# Redesigning a minibinder for a DUF4352 domain-containing protein

The target is a DUF4352 domain-containing protein from Pseudonocardiaceae.

Target sequence: MKLRLLAVVVLISAAGCQAEQPSAPAPTTYELPPRQVRPDETALKLPPAKNGDTEFTLIGLAAGLPSITGSHTEFPAKGQFVRLRLVVTNTGTSSVLFDTGRQLLVDDQGATHPPEEQAMVIKRQPRQFDLGHGVRVEFDLYWDIPKDRKPVTLRAFGGPTITDMKNVTGTDIKL

Starting binder sequence: QYYYVYDANGKLVSDPEESMKDRVKQLRKEMKGMSKSERKEVLERFKKRYPSEFEKYFKGEFQ

Here is the predicted structure of the unmutated complex.
Amino acid sequence: MKLRLLAVVVLISAAGCQAEQPSAPAPTTYELPPRQVRPDETALKLPPAKNGDTEFTLIGLAAGLPSITGSHTEFPAKGQFVRLRLVVTNTGTSSVLFDTGRQLLVDDQGATHPPEEQAMVIKRQPRQFDLGHGVRVEFDLYWDIPKDRKPVTLRAFGGPTITDMKNVTGTDIKL
Amino acid sequence: QYYYVYDANGKLVSDPEESMKDRVKQLRKEMKGMSKSERKEVLERFKKRYPSEFEKYFKGEFQ
Repeated sequence: MKLRLLAVVVLISAAGCQAEQPSAPAPTTYELPPRQVRPDETALKLPPAKNGDTEFTLIGLAAGLPSITGSHTEFPAKGQFVRLRLVVTNTGTSSVLFDTGRQLLVDDQGATHPPEEQAMVIKRQPRQFDLGHGVRVEFDLYWDIPKDRKPVTLRAFGGPTITDMKNVTGTDIKL
Repeated sequence: QYYYVYDANGKLVSDPEESMKDRVKQLRKEMKGMSKSERKEVLERFKKRYPSEFEKYFKGEFQ
């Protein structure tokens, strides 16, 4: 004697006819190694920000530095040194001329400060460099600001391409 | 090393001269699609920014 129960289970897959979403492009940049902030830095946990084809990734901020030390000298601030550690990446297809001297620090009273050029020289930071497609450069920026001020904003200038000179407006990045 | 350069693949690169060679190659590709007057303007801007590299890579190519 054979008894068989027929159970028909109909699984209805809703084939969602989703309107074709544009596929997200695969990441085109290599992920940076884990960022290590220095003992005197506050970690900056900010999403990357862009100005033109240049992407800014801010890593660490140190303020209230009374001096910097080079290979052969100690160089005192007039007020305080502010150091920003960052990465810049060219996300476009043309080379970008990046100029560290264009990067402005905005303080808590709205004053803008250009980088301190002698600190940049003593710490052997780059002044100008070309960012090729997908190239990244990790470096420090230095400013000298009054002791009673706080750094609040980087006004970032990504730089022009050799073929397009229209990059004249900065992007403000809250620190 | 006081600053770090990484290529498009994330490889650490420390040779600025090799990076300039790559830029010159890319610039030549872009200039192929330009008019003669546009190429002259681009090369004059290059010369203003990179006078030594202009003499190395583009000497005698215009004017």

Every structure and every outcome described here was computed from models of the binder and target together, and none was measured in a laboratory.

## Y4->N/F46->M

These mutations were predicted to destabilize the complex with the target. The starting design therefore remained the incumbent, the design that each new one has to beat. Y4 sits in the binder's first strand and F46 in its second helix. Both mutations swap an aromatic ring for a smaller or more flexible side chain. Neither design had a reliable modeled pose, so contacts cannot explain the loss.

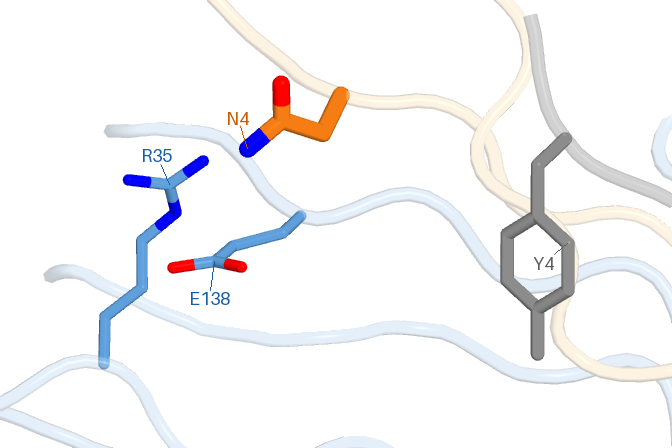
Y4->N with the old side chain in gray, the new one in orange and the target's R35 and E138 in blue. Dashes in these pictures mark polar contacts in a single prediction; the discussion ignores those that don't recur across predictions.

## Y4->Q/Y6->M

The predicted binding verdict was neutral, and the incumbent stayed. Both positions lie on the binder's first strand, where glutamine brought a polar amide and methionine a flexible, greasy chain in place of two tyrosines. With no dependable pose before or after, the model offers no contacts to interpret.

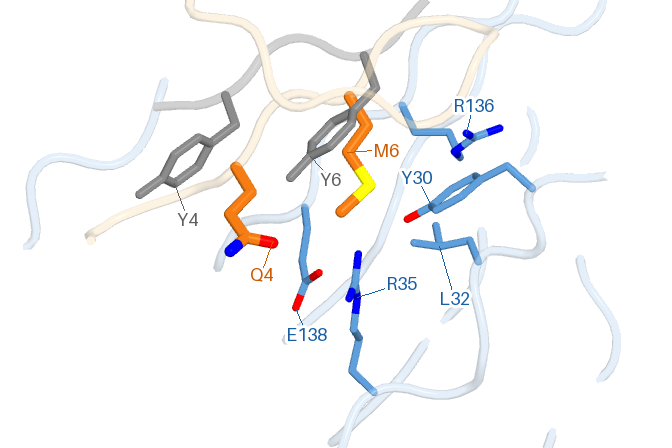
Y4->Q and Y6->M, with the target's Y30, L32, R35, R136 and E138.

## Y2->D/N9->L/G10->I

Against the target, this design was predicted to perform worse than the incumbent. Y2 is near the binder's start, while N9 and G10 share a loop after the first strand. The mutations added a negative charge at one site and greasy bulk at the other two. The pose was again too uncertain to say which change mattered.

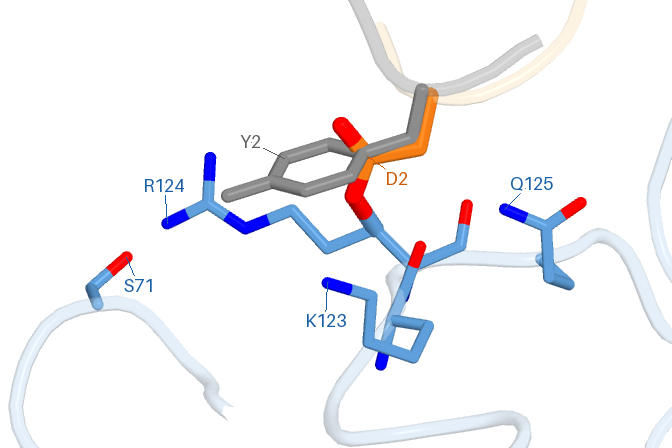
Y2->D, with the target's S71, K123, R124 and Q125.

## Q26->N/K59->P

This pair was predicted to stabilize the complex, and the design became the new incumbent. Q26 is in the binder's first helix and K59 in a loop near its end. A confident pose now appeared, with N26 packed against the target's T93. P59 made no lasting contact with the target. Asparagine's shorter side chain may suit the space beside T93, but the two mutations were not tested apart.

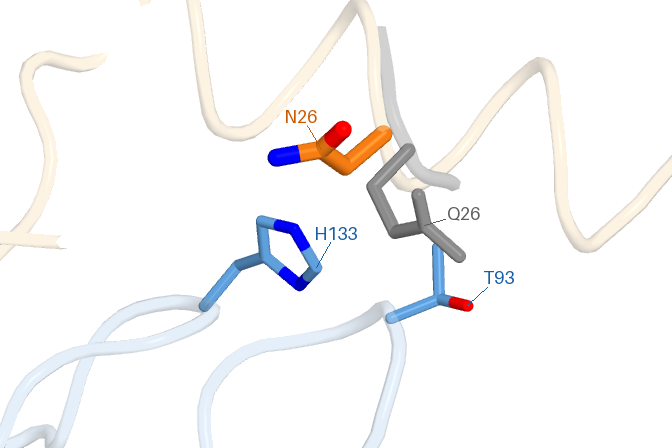
Q26->N, with the target's T93 and H133.

## R45->L/Y50->I

The predicted binding verdict was unfavorable. In the incumbent, the side chain of R45, on the second helix, hydrogen-bonded to the backbone of the target's I162 and packed against M165. Y50, in a loop, hydrogen-bonded to the target's D130. The variant had no reliable pose. Leucine and isoleucine cannot form side-chain hydrogen bonds, which probably contributed to the loss.

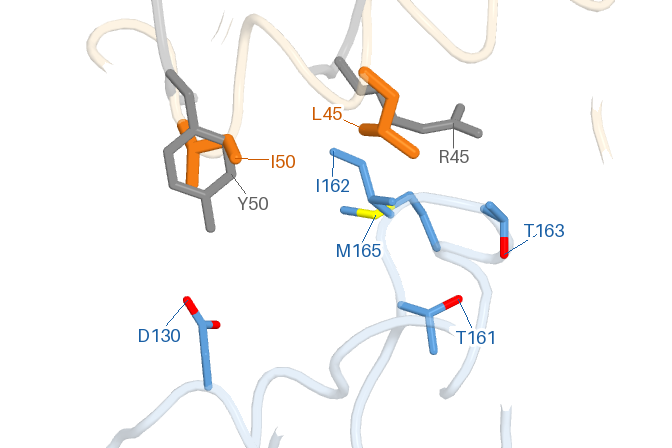
R45->L and Y50->I, with the target's D130, T161, I162, T163 and M165.

## K29->S/R49->E

Against the target, this design was predicted to perform worse than the incumbent. K29, on the first helix, had only a marginal contact with the target's T93. R49, on the second helix, packed against the target's L97 and formed a salt bridge with D130. Glutamate would put a negative charge near that aspartate, so repulsion is a likely reason, although the variant's pose was not trustworthy.

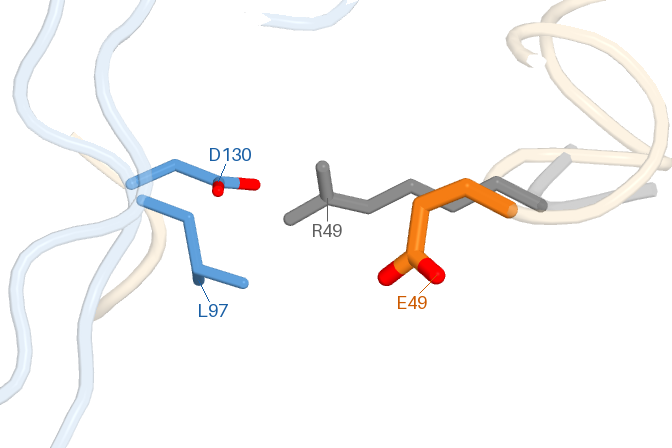
R49->E, with the target's L97 and D130.

## Y6->H/G10->L

These mutations were predicted to destabilize the complex by a large margin. Y6 had packed against the target's L32, hydrogen-bonded to R35 and paired backbone to backbone with R136. G10 only grazed the target's Y30. No confident pose survived. Histidine's smaller, more polar ring may be a poorer partner for L32, but the added bulk at G10 could also be to blame.

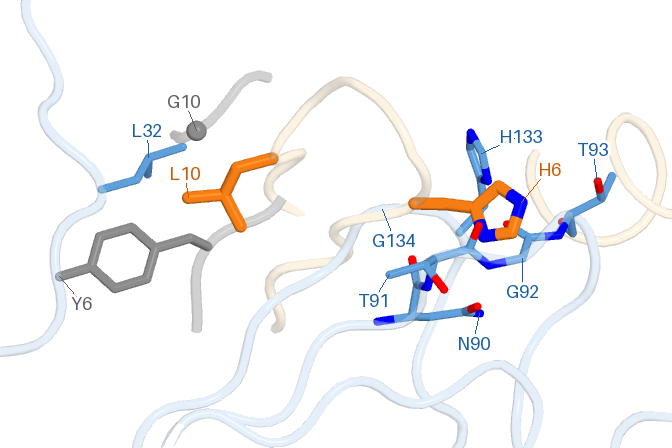
Y6->H and G10->L, with the target's L32, N90, T91, G92, T93, H133 and G134.

## Y3->I/A8->S

The predicted binding verdict was strongly unfavorable. Y3, in the opening loop, had packed against the target's P126 and F139, while A8 rested on the target's G134. The variant gave no reliable pose. Isoleucine is greasy but lacks an aromatic ring, which may have weakened the fit with proline and phenylalanine. The part played by A8->S is unknown.

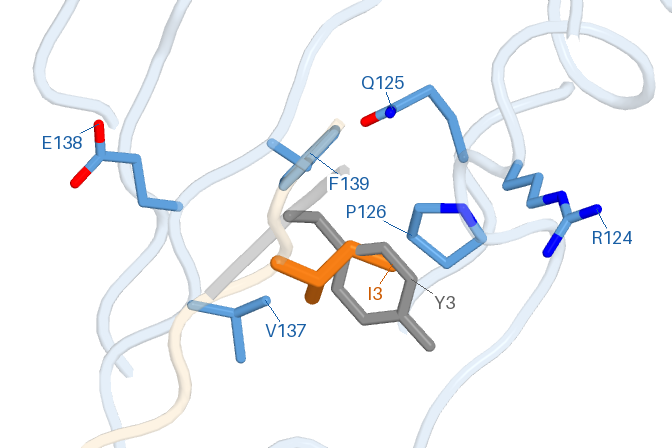
Y3->I, with the target's R124, Q125, P126, V137, E138 and F139.

## E17->D/E18->M

Against the target, this design was predicted to perform worse than the incumbent. Both residues sit in the loop before the first helix. E17 packed against the target's D130 and paired with its backbone, despite the two like charges. E18 hydrogen-bonded to the target's S95 and to the backbone of H133, and packed against G132 and H133. The new pose was unreliable. Aspartate keeps the like charge and methionine loses the carboxylate, so neither change looks helpful.

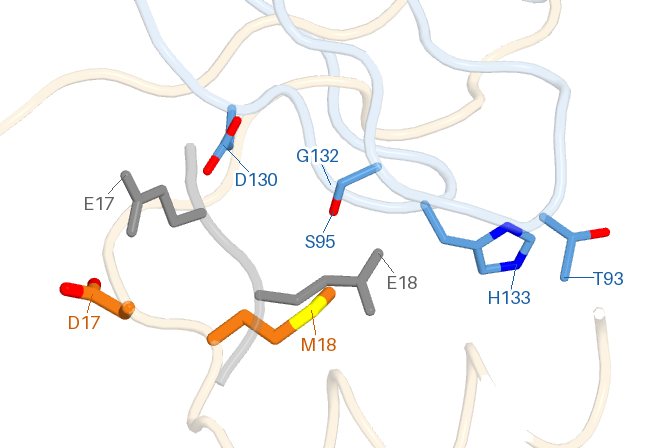
E17->D and E18->M, with the target's T93, S95, D130, G132 and H133.

## D7->E/E18->L

This pair was predicted to destabilize the complex by a large margin. D7, at the end of the first strand, lightly touched the target's G134 and V135, and E18 still had its contacts with S95, G132 and H133. The model lost its confident pose. Leucine cannot replace E18's hydrogen bonds, a plausible cause, though the longer acid at position 7 may also have interfered.

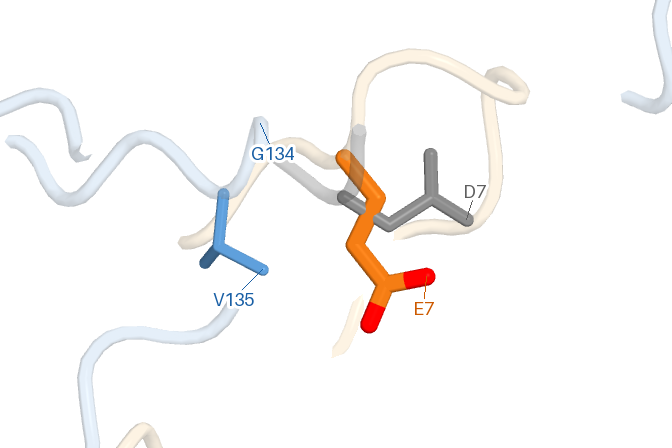
D7->E, with the target's G134 and V135.

## P16->E/V42->W

The predicted binding verdict was unfavorable. P16, in the loop before the first helix, packed against the target's F129 and paired through its backbone with G132. V42, on the second helix, packed against the target's T163. The variant had no dependable pose. A charged side chain is a poor match for F129, and tryptophan may be too large beside T163.

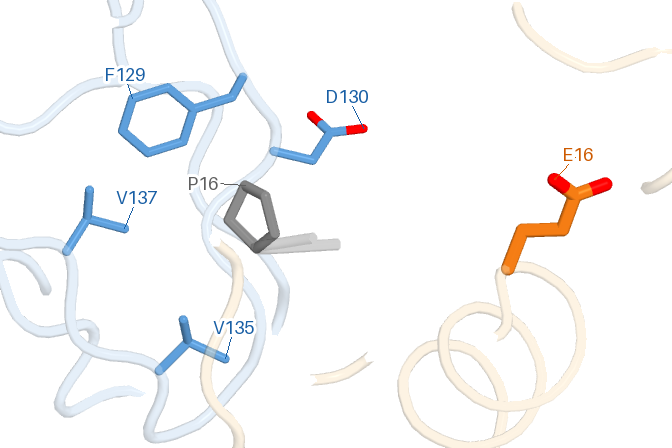
P16->E, with the target's F129, D130, V135 and V137.

## V5->E/E18->R

Against the target, this design was predicted to perform far worse than the incumbent. V5, on the first strand, packed against the target's V137, a greasy pairing that a charged glutamate would be expected to disturb. E18->R also reversed the charge at a position that had hydrogen-bonded to S95 and H133. No confident pose remained to separate the two effects.

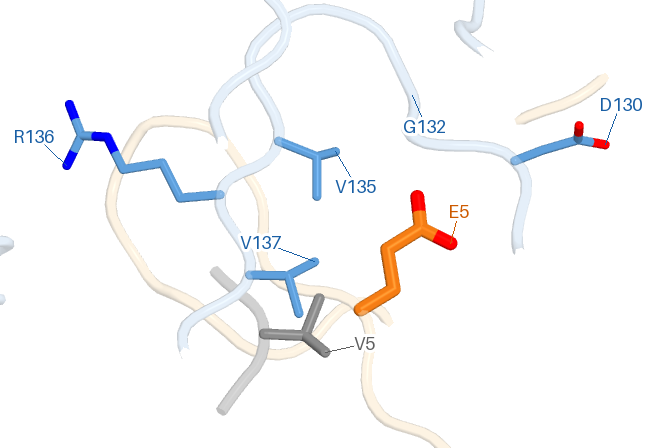
V5->E, with the target's D130, G132, V135, R136 and V137.

## Y6->L/R45->K

These mutations were predicted to destabilize the complex. Y6 held its contacts with the target's L32, R35 and R136, and R45 those with I162 and M165. Leucine could still pack against L32 but has no hydroxyl to reach R35. Lysine keeps R45's positive charge, so charge alone may not be enough there. The pose was too uncertain to confirm either idea.

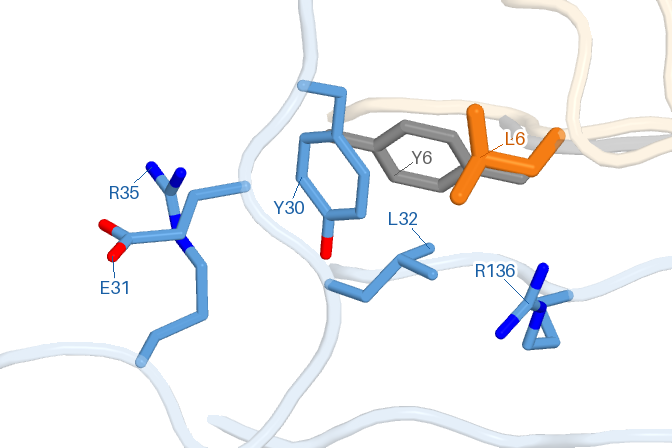
Y6->L, with the target's Y30, E31, L32, R35 and R136.

## D7->N/Y50->S

The predicted binding verdict was unfavorable. D7 had only its light contact with the target's G134 and V135, while Y50 hydrogen-bonded to D130. Asparagine removed a charge, and serine kept a hydroxyl but lost the aromatic ring. That loss of size at position 50 may have mattered, but without a reliable pose this remains a guess.

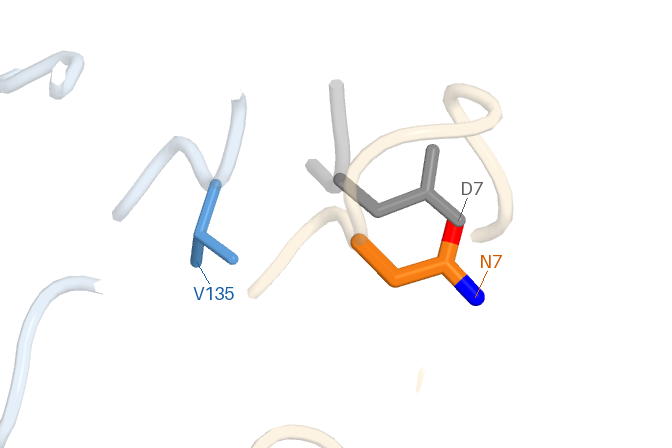
D7->N, with the target's V135.

## Y6->V/K29->R

Against the target, this design was predicted to perform worse than the incumbent. K29 barely met the target's T93, and arginine preserved its charge. The larger chemical change was at Y6, where valine is too small to replace tyrosine's reach toward L32 and R35. That is the likelier source of the loss, although the variant had no confident pose.

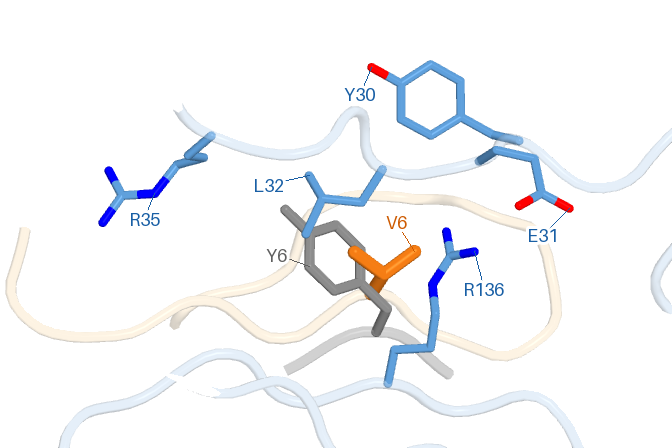
Y6->V, with the target's Y30, E31, L32, R35 and R136.

## G10->W/E17->H

This pair was predicted to destabilize the complex, even though a confident pose remained. W10 packed against the target's Y30, E31, L32, V87 and R136. H17 packed against F129 and D130, and its side chain hydrogen-bonded to D130's backbone. But the binder shifted: Y6 left L32 for R136 and E138, and E18 no longer packed against H133. The bulky tryptophan may have gained its contacts at the expense of the original fit.

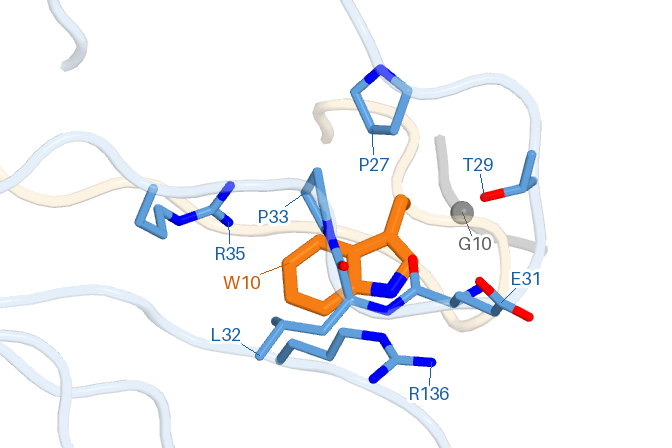
G10->W, with the target's P27, T29, E31, L32, P33, R35 and R136.

## A8->K/E17->A

The predicted binding verdict was strongly favorable, and this design became the new incumbent. K8 still packed against the target's G134. A17 kept the backbone pairing with D130 while removing the negative charge that had sat close to that aspartate. Relief of this repulsion is a reasonable explanation, but the contribution of A8->K was not isolated.

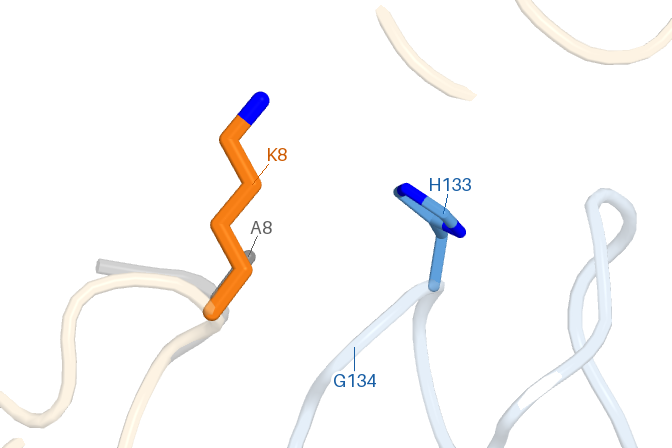
A8->K, with the target's H133 and G134.

## G10->S/P16->Y

Against the target, this design was predicted to perform far worse than the incumbent. S10 gained a hydrogen bond to the target's R136. Y16 kept P16's packing on F129 and its backbone pairing with G132, and added packing on V137. Elsewhere, A17 lost its backbone pairing with D130 and N26 its packing on T93. Those losses may count against the design, but they hardly explain so large a drop.

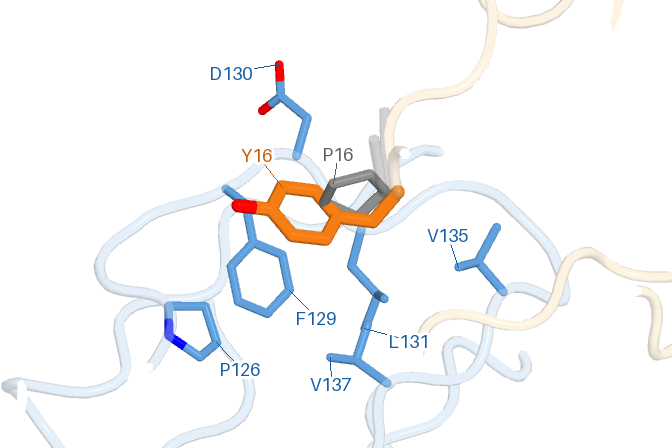
P16->Y, with the target's P126, F129, D130, L131, V135 and V137.

## Y2->P/Y4->T/Y50->F

These mutations were predicted to stabilize the complex, and the design became the new incumbent. P2 kept the packing on the target's R124 and the hydrogen bond from its own backbone to Q125. T4 kept its backbone pairing with E138 but gave up tyrosine's packing there. Y50 had by now only a slight contact with D130, and F50 had no steady one. K8 also gained packing on H133. Threonine generally suits strands, which may have helped, but the three mutations cannot be ranked.

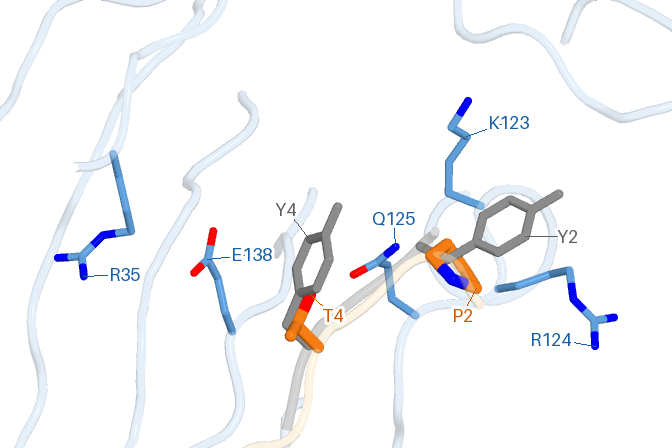
Y2->P and Y4->T, with the target's R35, K123, R124, Q125 and E138.

## The final design

That last design was the best of the run, and it was predicted to bind far better than the starting one.

Final binder sequence: QPYTVYDKNGKLVSDPAESMKDRVKNLRKEMKGMSKSERKEVLERFKKRFPSEFEKYFPGEFQ

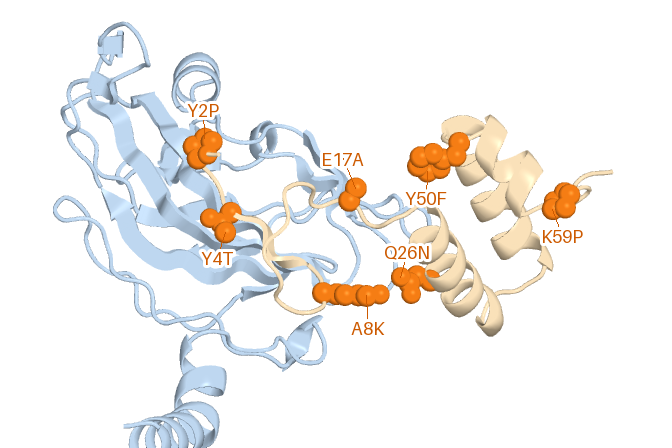
The whole final complex, with the target in pale blue, the binder in pale orange and the side chains that differ from the start as orange spheres.

## What this target wants from a binder

The predictions favor a first strand that pairs with the target's edge through its backbone, at T4 with E138 and at Y6 with R136. Around it, Y3 offers an aromatic ring to P126 and F139, V5 a small greasy side chain to V137, and Y6 a tyrosine to L32. No replacement tried at Y6 was predicted to help, though each came with another mutation.

Charge matters most around the target's D130. In the final model, R23 and R49 both form salt bridges with it, so positive side chains belong there. At position 17, small, neutral alanine was in a strongly favored design, whereas aspartate and histidine were in unfavorable ones. E18 is different: its three replacements all came in losing designs, so the acid looks worth keeping.

On the helices, the predictions favor N26 and E30 beside T93, a compact V42 near T163, and R45 reaching the backbone of I162. Both leucine and lysine at position 45 appeared in losing designs.

The things to avoid are a negative charge at position 49, a charged residue at position 5 and any side chain on G10. Every G10 replacement came in a losing design, even those that gained contacts. Since mutations were always tested together, these are leanings and not proofs.